# An antibody Fv on the strands of sporulation protein YabP

The surface covered by this binder consists mainly of β-strands and neighbouring loops, where exposed backbone lies among aromatic, acidic and basic side chains. It belongs to sporulation protein YabP from a Clostridiales bacterium.

Target sequence: MEKNRQGGQSNVVLLAREKLTASGIYEVTGFDEMQIEAKTAQGLLLIRGSGLHIESFDAESGELAMTGRVDGLVYTDREQKRGFLAGLLR

Starting Fv: VH: EVQLVESGGGVVQPGRSLRLSCAASGFTFSEYIMHWVRQAPGKGPEWVAVIDGDGGRKHSADSVKGRFTISRDNSFNTLYLQMNSLGPEDTAVYYCARPYFSGDALFNISPFGFWGQGTLVTVSS VL: QSVLTQPPSVSGAPGQRVTISCTGSSSNIGQLLRVHWYQQLPGRAPKLLIFDNDERHSGVPDRFSGSKSGTSASLAITGLQTEDEAYYYCQSFDITRMKYVFGGGTKVTVL

Predicted starting complex, target first:
């Protein structure tokens, strides 16, 4: 229960580069107006852009909804160590 | 050893300004977002503001937005808080805090791993 | 009012177990955000005690433990000792308020 969910497919739907929904999100580890970081079964998802805003996150379903201009989406398979992630997100 | 030393607190009248400083050492200052957190007497801590490692992005709590400005000077390893239009509700011990883990996002899951000893700001007439 | 709710005090005799609750909402503890705990001795700054819900910070005795369930978290102290008398604060991040949030604190008294 306190452990993150495992398995499950993560999907991302991006409409008009201004609305994004994602499924299979285990955890949102950080965000601001330029980035959103989230753990998924397919790795750490980095969403980059401007004016980013999380509209909702449903912990039971793992559904994330956000708005803002999206410039990119990056997945990494790297196991997250505290402190190391900063270099990746620049 | 991580050290954070705040200064600049004192007793001021309502409506006045103060500038707090926090001298940082024992870590690579520019790699960390930094925070100010305050604690009014008898109350729990209240997050005040955050600034990213290069100083380009910042965010302040609604209770101080427009009156307080966080800033940093990475060449002197110093964090600042400019506090304008002070009122009695701003009376608190002000702490400089560093996250336990480094990261780039201003809002993240890291705890406040290191705190200075704090500097007392008292706003009274 | 603090966004996270803690009892104002708890007490126990030496050797007993005490627990401190921390109640939040779906936008902080109920989201996937972590809960952290701090110990504050009189006249001192808070110190990190438990992070990421249940991880003890370096040097923290194993009689301290944390847990999280639903929109609530709990800190337990077993084998209560006189040096455990302090204020304890929970902390999380609130996704809809876009801020870091703390509890109002719990004073632990050792009888």
């Amino acid at each position: 229960m306190e452990k993150n969910r495992q398995g499950g497919q993560s999907n991302v739907v991006l409409l008009a580069r201004e609305k994004l929904t994602a499924s299979g999100i285990y955890e949102v580890t950080g965000f601001d107006e330029m980035q959103i970081e989230a753990k998924t079964a397919q790795g750490l998802l980095l969403i980059r852009g401007s004016g980013l805003h999380i509209e909702s996150f449903d912990a039971e379903s793992g559904e994330l909804a956000m708005t803002g201009r999206v410039d990119g989406l990056v997945y990494t398979d790297r196991e997250q160590k505290r402190g190391f992630l900063a270099g990746l997100l620049r | 050893e991580v050290q954070l030393v705040e200064s600049g607190g004192g007793v001021v009248q309502p409506g006045r300004s103060l500038r707090l400083s926090c001298a940082a050492s024992g870590f690579t200052f520019s790699e960390y977002i930094m925070h100010w957190v305050r604690q009014a007497p008898g109350k729990g801590p209240e997050w005040v503001a955050v600034i990213d490692g290069d100083g380009g992005r910042k965010h302040s709590a609604d209770s101080v937005k427009g009156r307080f400005t966080i800033s940093r000077d990475n060449s002197f390893n110093t964090l600042y808080l400019q506090m304008n239009s002070l009122g009695p509700e701003d009376t608190a011990v002000y702490y400089c805090a560093r996250p336990y883990f480094s990261g780039d996002a201003l809002f993240n899951i890291s705890p406040f791993g290191f705190w200075g000893q704090g500097t007392l700001v008292t706003v009274s007439s | 009012q603090s966004v996270l709710t803690q009892p104002p005090s708890v007490s126990g005799a030496p050797g007993q177990r005490v627990t401190i609750s921390c109640t939040g909402s779906s936008s902080n503890i109920g989201q996937l955000l972590r809960v952290h705990w701090y110990q504050q001795l009189p006249g001192r700054a808070p110190k990190l005690l438990i992070f990421d819900n249940d991880e003890r910070h370096s040097g923290v005795p194993d009689r301290f433990s944390g847990s999280k369930s639903g929109t609530s978290a709990s800190l337990a102290i077993t084998g209560l000792q006189t040096e455990d008398e302090a204020y304890y604060y929970c902390q999380s991040f609130d996704i809809t308020r876009m801020k870091y949030v703390f509890g109002g604190g719990t004073k632990v008294t050792v009888l």

Binder residues are marked HC (heavy chain) or LC (light chain), and unmarked residues are the target's. Numbering runs sequentially along each chain, without an antibody scheme. All structures and effects on binding come from computational prediction, not from measurement.

At the start, CDR-H3 lies along the target from Thr29 to Asp32, with CDR-H2 reaching Asp32 and Met34. The LC loops cover Tyr26 to Val28, Phe31, Ile54 and Phe57. Each trial edits the parent, meaning the best design so far, and is compared with it.

## Trial 1: HC Arg57 to Ser

HC Arg57, in CDR-H2, forms a salt bridge with Asp32 and rests against Met34. With serine there, predicted affinity is far lower, and the edit is dropped. The variant has no reliable pose, but a short, neutral side chain probably cannot replace either interaction.

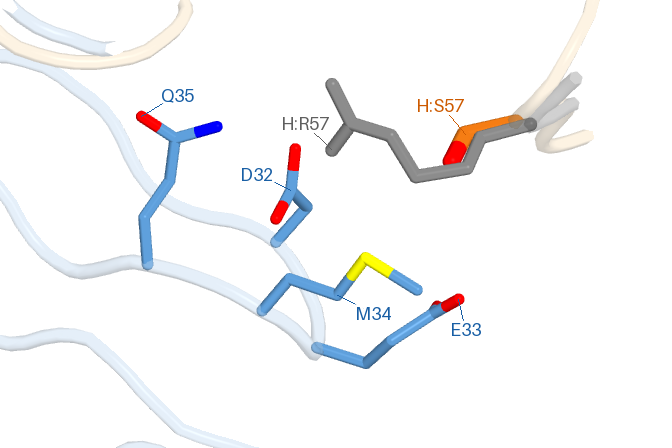
HC Arg57 to Ser, overlaid on the parent's pose, with the old side chain gray, the new one orange and target residues Asp32 to Gln35 blue. The close-ups each come from a single predicted structure, whose polar contacts are dashed; only those that persist from model to model count as bonds in the text.

## Trial 2: HC Leu106 to Gly

In CDR-H3, HC Leu106 packs against Asp32 and hydrogen-bonds to it through its own backbone. Glycine gives much lower predicted affinity and leaves the binding geometry uncertain. It could still make that backbone bond, so lost packing or a more flexible loop is the likelier cause.

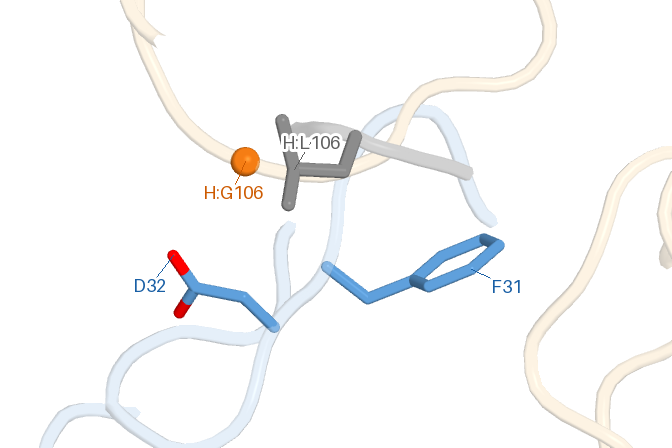
HC Leu106 to Gly beside Phe31 and Asp32.

## Trial 3: HC Ser102 to Asp and HC Phe107 to Glu

Both positions are in CDR-H3. HC Ser102 has no lasting target contact, while HC Phe107 packs on Phe31 and shares a backbone hydrogen bond with it. Predicted affinity falls steeply, and no dependable pose emerges. Losing an aromatic contact and adding negative charge near an acidic strand may both hurt, but the edits cannot be separated.

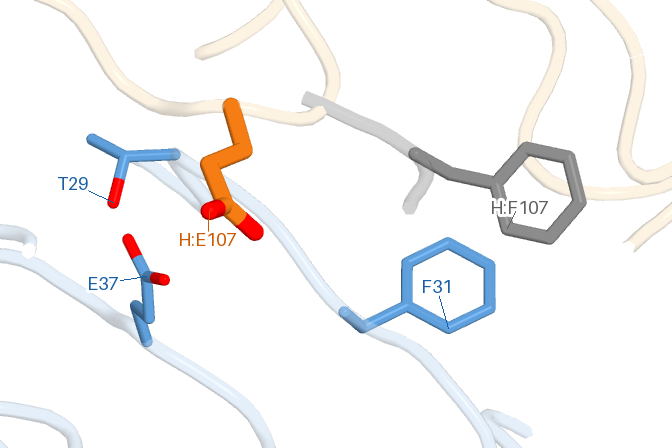
HC Phe107 to Glu, overlaid on the parent's pose, with Thr29, Phe31 and Glu37.

## Trial 4: HC Arg57 to Lys and LC Phe93 to Trp

HC Arg57 pairs with Asp32 and touches Met34, and LC Phe93 in CDR-L3 lies against Phe31. Although each edit stays within its chemical class, predicted affinity is far lower and the pose is unresolved. Lysine lacks arginine's flat, branched charged group, and tryptophan may crowd Phe31; either could be responsible.

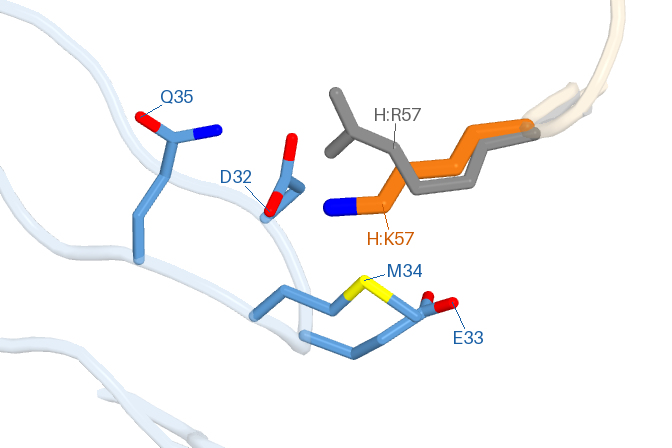
HC Arg57 to Lys, overlaid on the parent's pose, near Asp32 and Met34.

## Trial 5: HC Phe101 to Leu and HC Leu106 to Val

Within CDR-H3, HC Phe101 leans on Arg82, and HC Leu106 packs and hydrogen-bonds with Asp32. The pair brings a large loss of predicted affinity, with no trustworthy pose. Both replacements are smaller hydrophobic residues, which suggests that shape matters here, though neither is tested alone.

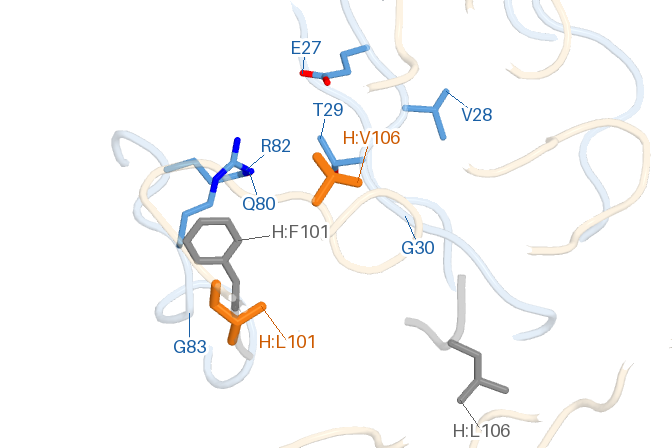
HC Leu106 to Val and HC Phe101 to Leu, overlaid on the parent's pose, with Glu27 to Gly30 and Arg82.

## Trial 6: HC Ser102 to Thr

HC Ser102 makes no consistent contact with the target in this parent. Threonine adds only a methyl group, yet predicted affinity is much lower and the Fv cannot be placed with confidence. The contacts do not explain this; branching next to the backbone may disturb the shape of CDR-H3.

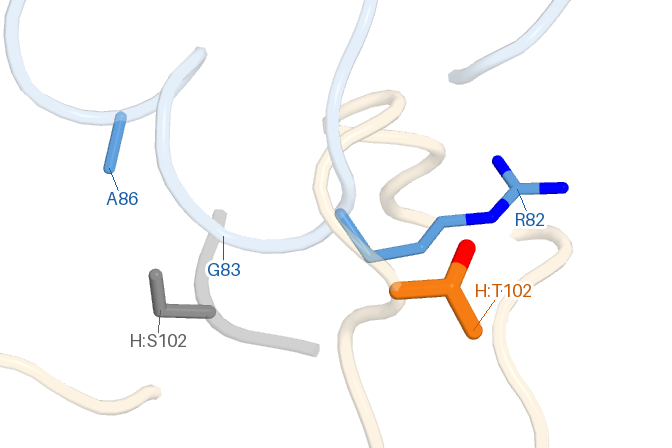
HC Ser102 to Thr, overlaid on the parent's pose, near Arg82, Gly83 and Ala86.

## Trial 7: HC Phe107 to Tyr and LC Arg34 to Tyr

HC Phe107 holds Phe31 through both ring and backbone. LC Arg34, in CDR-L1, forms a salt bridge with Glu27 but sits near the like charges of Lys39 and Arg82. The double tyrosine variant has lower predicted affinity and an uncertain pose. Any relief from repulsion seems insufficient to offset the lost ion pair, the added hydroxyl at HC 107, or both.

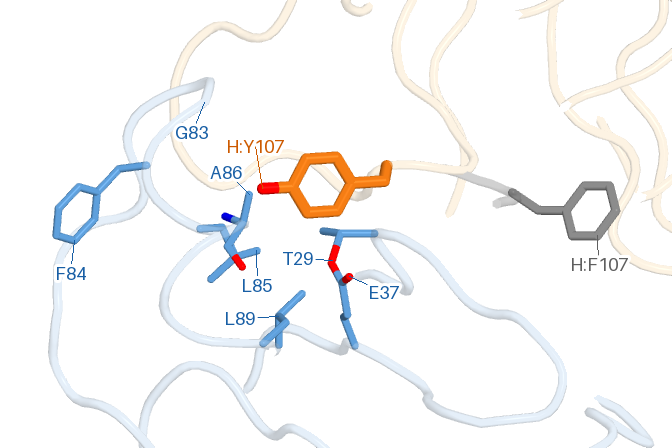
HC Phe107 to Tyr, overlaid on the parent's pose, with Thr29, Glu37 and Gly83 to Ala86.

## Trial 8: HC Leu106 to Lys

This edit places a positive charge where HC Leu106 meets Asp32. Predicted affinity drops sharply, and no credible pose shows a new salt bridge. Taken with the glycine and valine variants, this suggests that leucine's particular shape matters more than a charge complementary to Asp32.

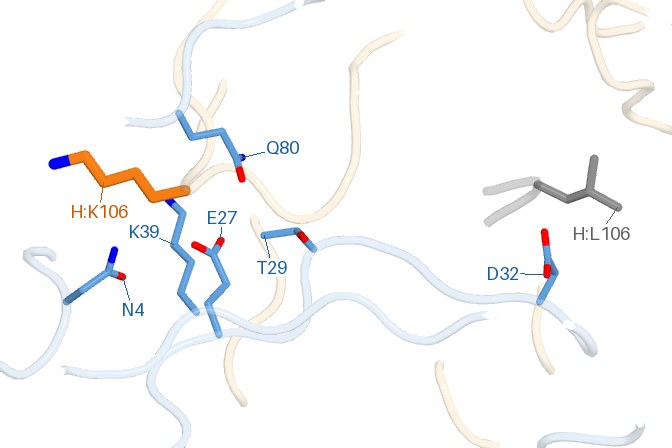
HC Leu106 to Lys, overlaid on the parent's pose, with Glu27, Thr29, Asp32 and Lys39.

## Trial 9: LC Leu33 to Gln

LC Leu33, in CDR-L1, only grazes Val28. Predicted affinity is higher with glutamine, and this variant becomes the parent.

The new side chain just brushes Glu27, but the pose shifts and HC Phe107 now also packs on Asp32. A polar amide may suit the acidic neighbourhood better than leucine does. With so little direct contact, the gain more probably comes from how the whole Fv settles.

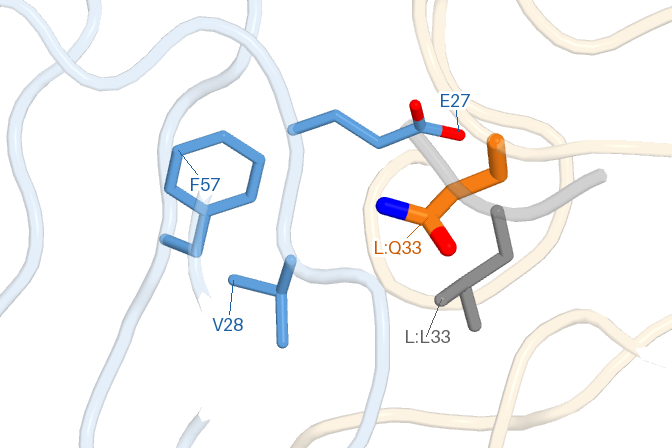
LC Leu33 to Gln among Glu27, Val28 and Phe57.

## Trial 10: LC Leu32 to Met and LC Asp94 to Val

In the shifted parent, LC Leu32 of CDR-L1 has only a glancing contact with Glu27, and LC Asp94 of CDR-L3 an equally faint one with Phe31. Together the edits give higher predicted affinity, and both are carried forward.

LC Met32 packs against Tyr26, Glu27 and Ala59, while LC Val94 still hardly reaches Phe31. Flexible methionine may follow this surface better than branched leucine. Removing a negative charge near an acidic target could also help, so the credit stays with the pair.

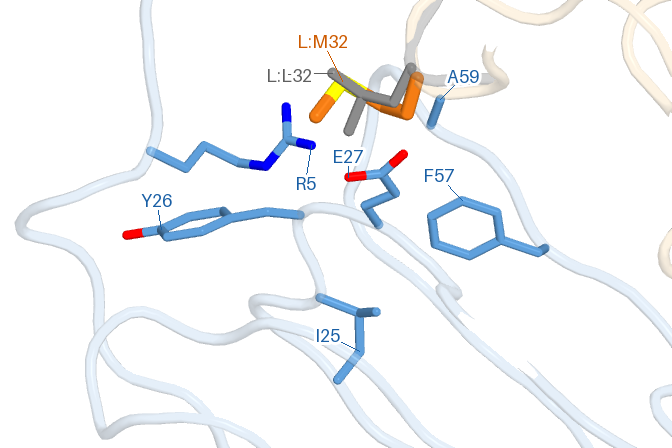
LC Leu32 to Met beside Tyr26, Glu27, Phe57 and Ala59.

## Trial 11: HC Ala105 to Phe

HC Ala105, in CDR-H3, fits against Gly30, Phe31 and Gln35. Phenylalanine lowers predicted affinity and is not kept.

The ring retains those contacts and extends to Glu37 and Leu46, while the backbone of HC Asp104 gains a hydrogen bond to Gln35. The added contacts do not account for the loss. Perhaps bulk prevents the loop from seating closely on the strand.

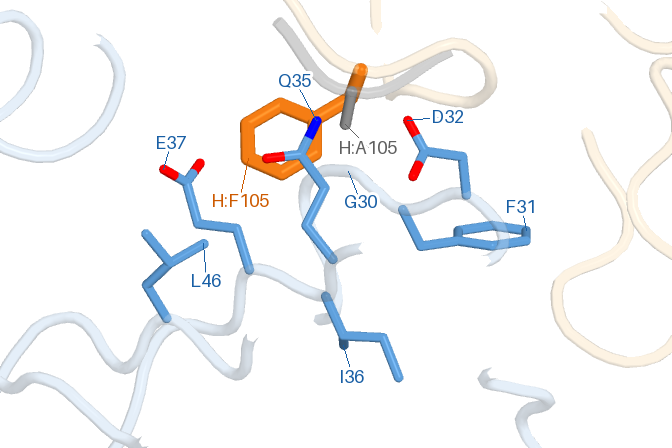
HC Ala105 to Phe with Gly30, Phe31, Gln35, Glu37 and Leu46.

## Trial 12: LC Arg34 to Gly

LC Arg34 pairs with Glu27, close to the positive charge of Lys39. Without its side chain, predicted affinity is far lower.

Glycine makes no stable target contact. LC Gln33 now packs on Phe57, but LC Asp52 ends up near Glu27. The arginine therefore probably both anchors Glu27 and offsets the nearby negative charge of CDR-L2.

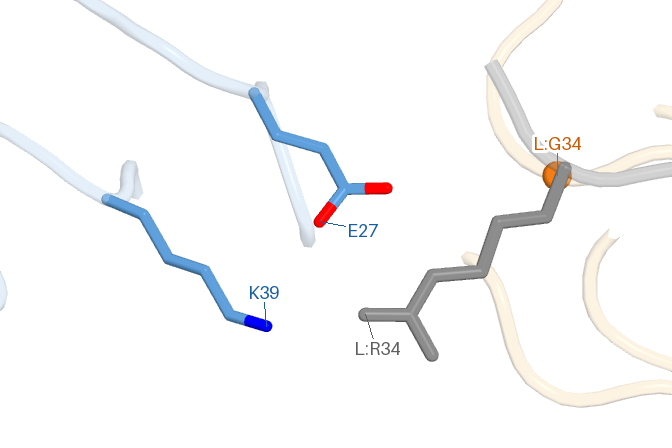
LC Arg34 to Gly near Glu27 and Lys39.

## Trial 13: HC Ser102 to Gln and HC Ala105 to Phe

In this parent, HC Ser102 hydrogen-bonds to the backbone of Arg82, and HC Ala105 sits on Gly30, Phe31 and Gln35. The combination has lower predicted affinity.

Glutamine loses the hydrogen bond, and phenylalanine again reaches Glu37 and Leu46. Since phenylalanine alone gives a similar decline, no separate cost can be assigned to glutamine.

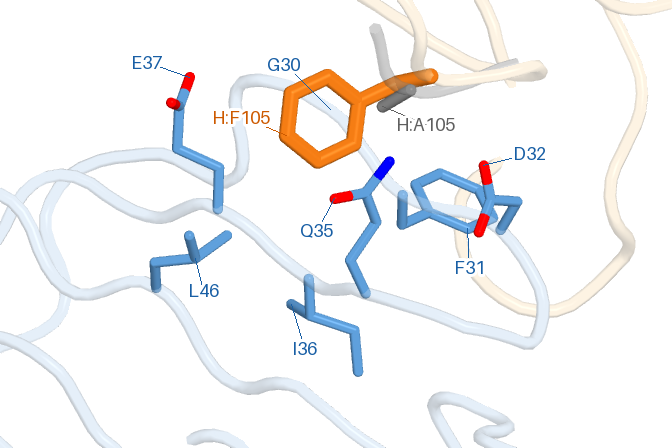
HC Ala105 to Phe amid Gly30 to Asp32, Gln35 to Glu37 and Leu46.

## Trial 14: HC Phe107 to Tyr

HC Phe107 now packs on both Phe31 and Asp32, keeping its backbone bond to Phe31. Adding a hydroxyl makes predicted affinity much lower, and no convincing pose remains. The ring's tip may lack room or a partner for a polar group, a reading that also fits the earlier glutamate and tyrosine variants.

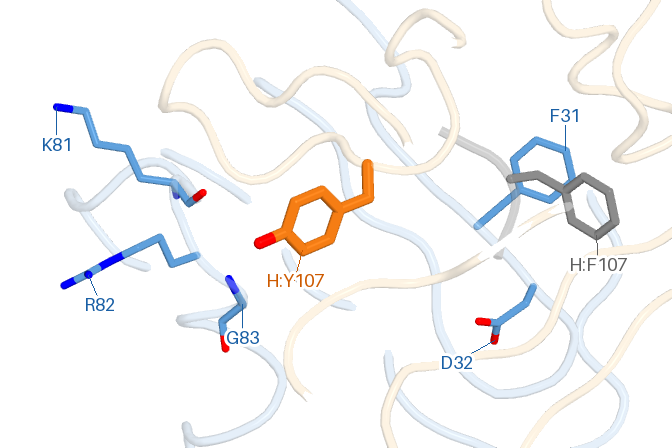
HC Phe107 to Tyr, overlaid on the parent's pose, with Phe31, Asp32 and Lys81 to Gly83.

## Trial 15: HC Ala105 to Met

Here a long, flexible side chain replaces the methyl group that meets Gly30, Phe31 and Gln35. Predicted affinity comes out lower than the parent's. Methionine keeps these neighbours and adds Glu37. Because a pliable chain fares much like a rigid ring, size is the likely difficulty.

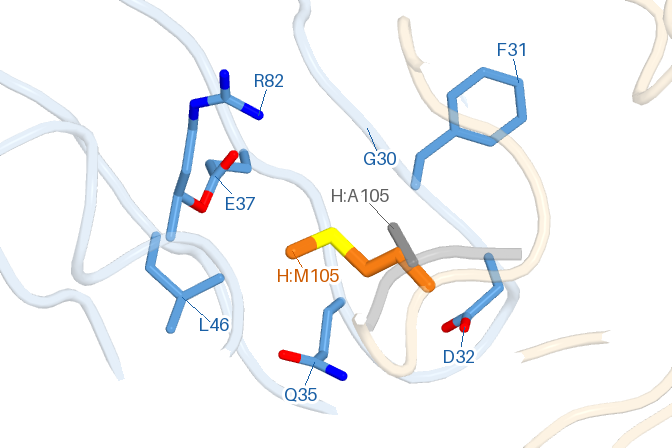
HC Ala105 to Met with Gly30, Phe31, Gln35 and Glu37.

## Trial 16: HC Ala105 to Phe and LC Thr96 to Ile

HC Ala105 lies on Gly30, Phe31 and Gln35, and LC Thr96 in CDR-L3 rests on Ile54. For this pair, predicted affinity is far lower.

Phenylalanine spreads to Glu37 and Leu46 as before, and isoleucine touches both Ile54 and Ser56. The loss exceeds that of phenylalanine alone, implicating isoleucine in this background. A larger, nonpolar group may sit poorly beside Ser56.

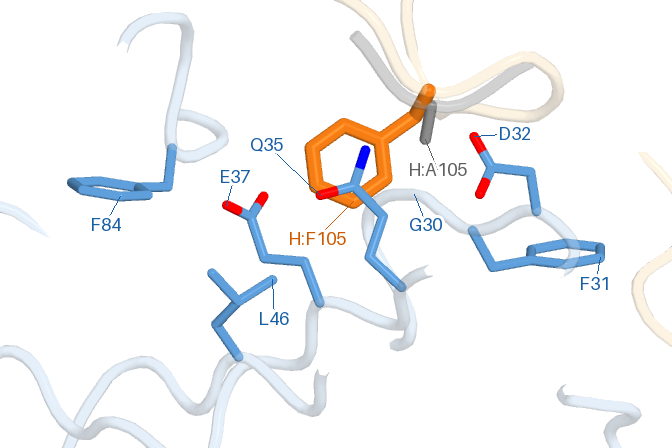
HC Ala105 to Phe near Gly30, Phe31, Gln35, Glu37, Leu46 and Phe84.

## Trial 17: HC Ile109 to Thr

HC Ile109, in CDR-H3, packs on Thr29 and pairs with it backbone to backbone. Predicted affinity is essentially unchanged, so the parent stays.

Threonine preserves both interactions and hydrogen-bonds to Arg82 through backbone and side chain, while LC Asp52 gains a salt bridge to Arg82. These polar links may only repay the cost of shedding water. What seems to count is the contact with Thr29, which both β-branched residues maintain.

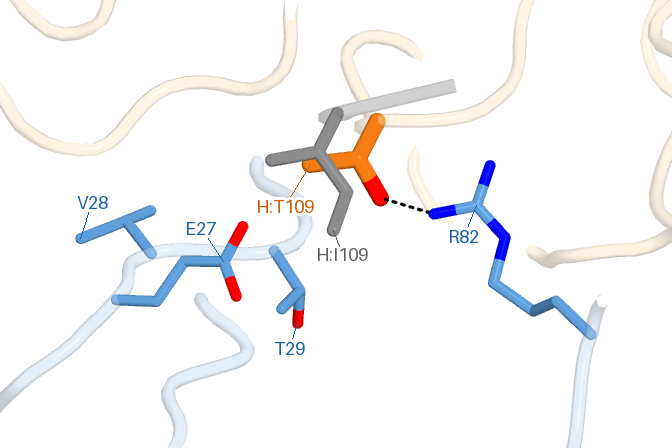
HC Ile109 to Thr beside Glu27 to Thr29 and Arg82.

## Trial 18: LC Arg34 to Lys

This edit keeps the positive charge with which LC Arg34 meets Glu27, near Lys39. Lysine yields lower predicted affinity, though the loss is smaller than with glycine.

The salt bridge survives and the close approach to Lys39 disappears, so charge alone does not explain the result. Arginine's broader guanidinium group probably engages Glu27 better.

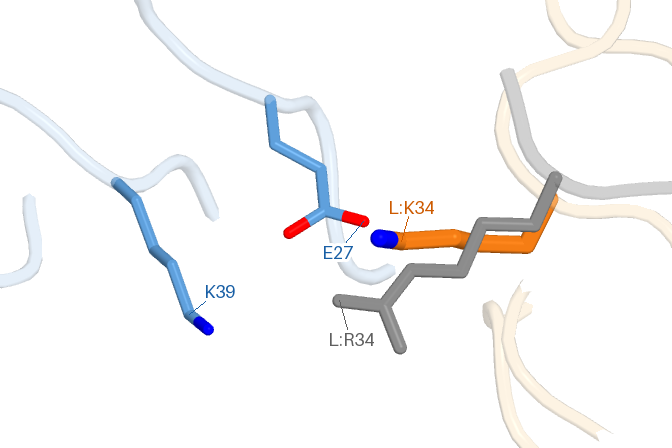
LC Arg34 to Lys with Glu27 and Lys39.

## The resulting design

The best design comes from trial 10 and carries LC Leu32 to Met, LC Leu33 to Gln and LC Asp94 to Val. Its predicted affinity is far higher than that of the starting Fv, although its interface is modelled with only moderate confidence.

Final Fv: VH: EVQLVESGGGVVQPGRSLRLSCAASGFTFSEYIMHWVRQAPGKGPEWVAVIDGDGGRKHSADSVKGRFTISRDNSFNTLYLQMNSLGPEDTAVYYCARPYFSGDALFNISPFGFWGQGTLVTVSS VL: QSVLTQPPSVSGAPGQRVTISCTGSSSNIGQMQRVHWYQQLPGRAPKLLIFDNDERHSGVPDRFSGSKSGTSASLAITGLQTEDEAYYYCQSFVITRMKYVFGGGTKVTVL

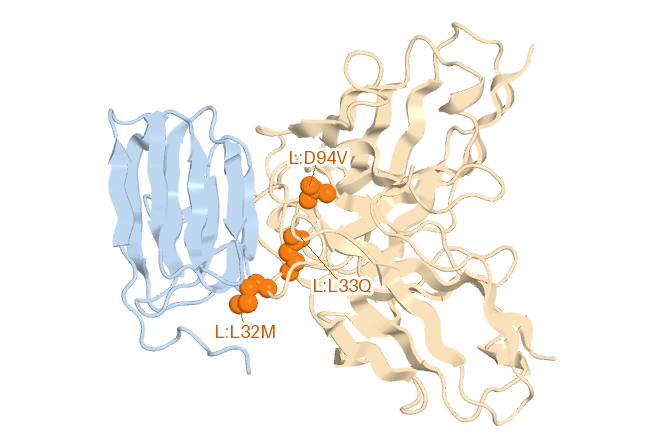
The final complex, with the target pale blue, the binder pale orange and the side chains that differ from the start as orange spheres.

## What this target wants from a binder

The predictions favor a CDR-H3 that follows Thr29 to Asp32 closely, with backbone hydrogen bonds from HC 106, 107 and 109. They prefer small alanine at HC 105, leucine at HC 106, phenylalanine at HC 107 and serine at HC 102. HC 109 accepts isoleucine or threonine.

Arginines are favored at both acidic ends of this stretch, HC 57 for Asp32 and LC 34 for Glu27. CDR-L3 covers Phe31 and Ile54 with LC Phe93, Ile95, Thr96 and Met98, though none of these is tested alone. The gains come from LC positions that barely reach the target in their parents: glutamine at 33, then methionine at 32 together with valine at 94.

The predictions argue against bulk at HC 105, polar groups at HC 107, replacing HC Leu106 or shortening either arginine. On this surface, extra contacts and conservative substitutions are no assurance of higher predicted affinity.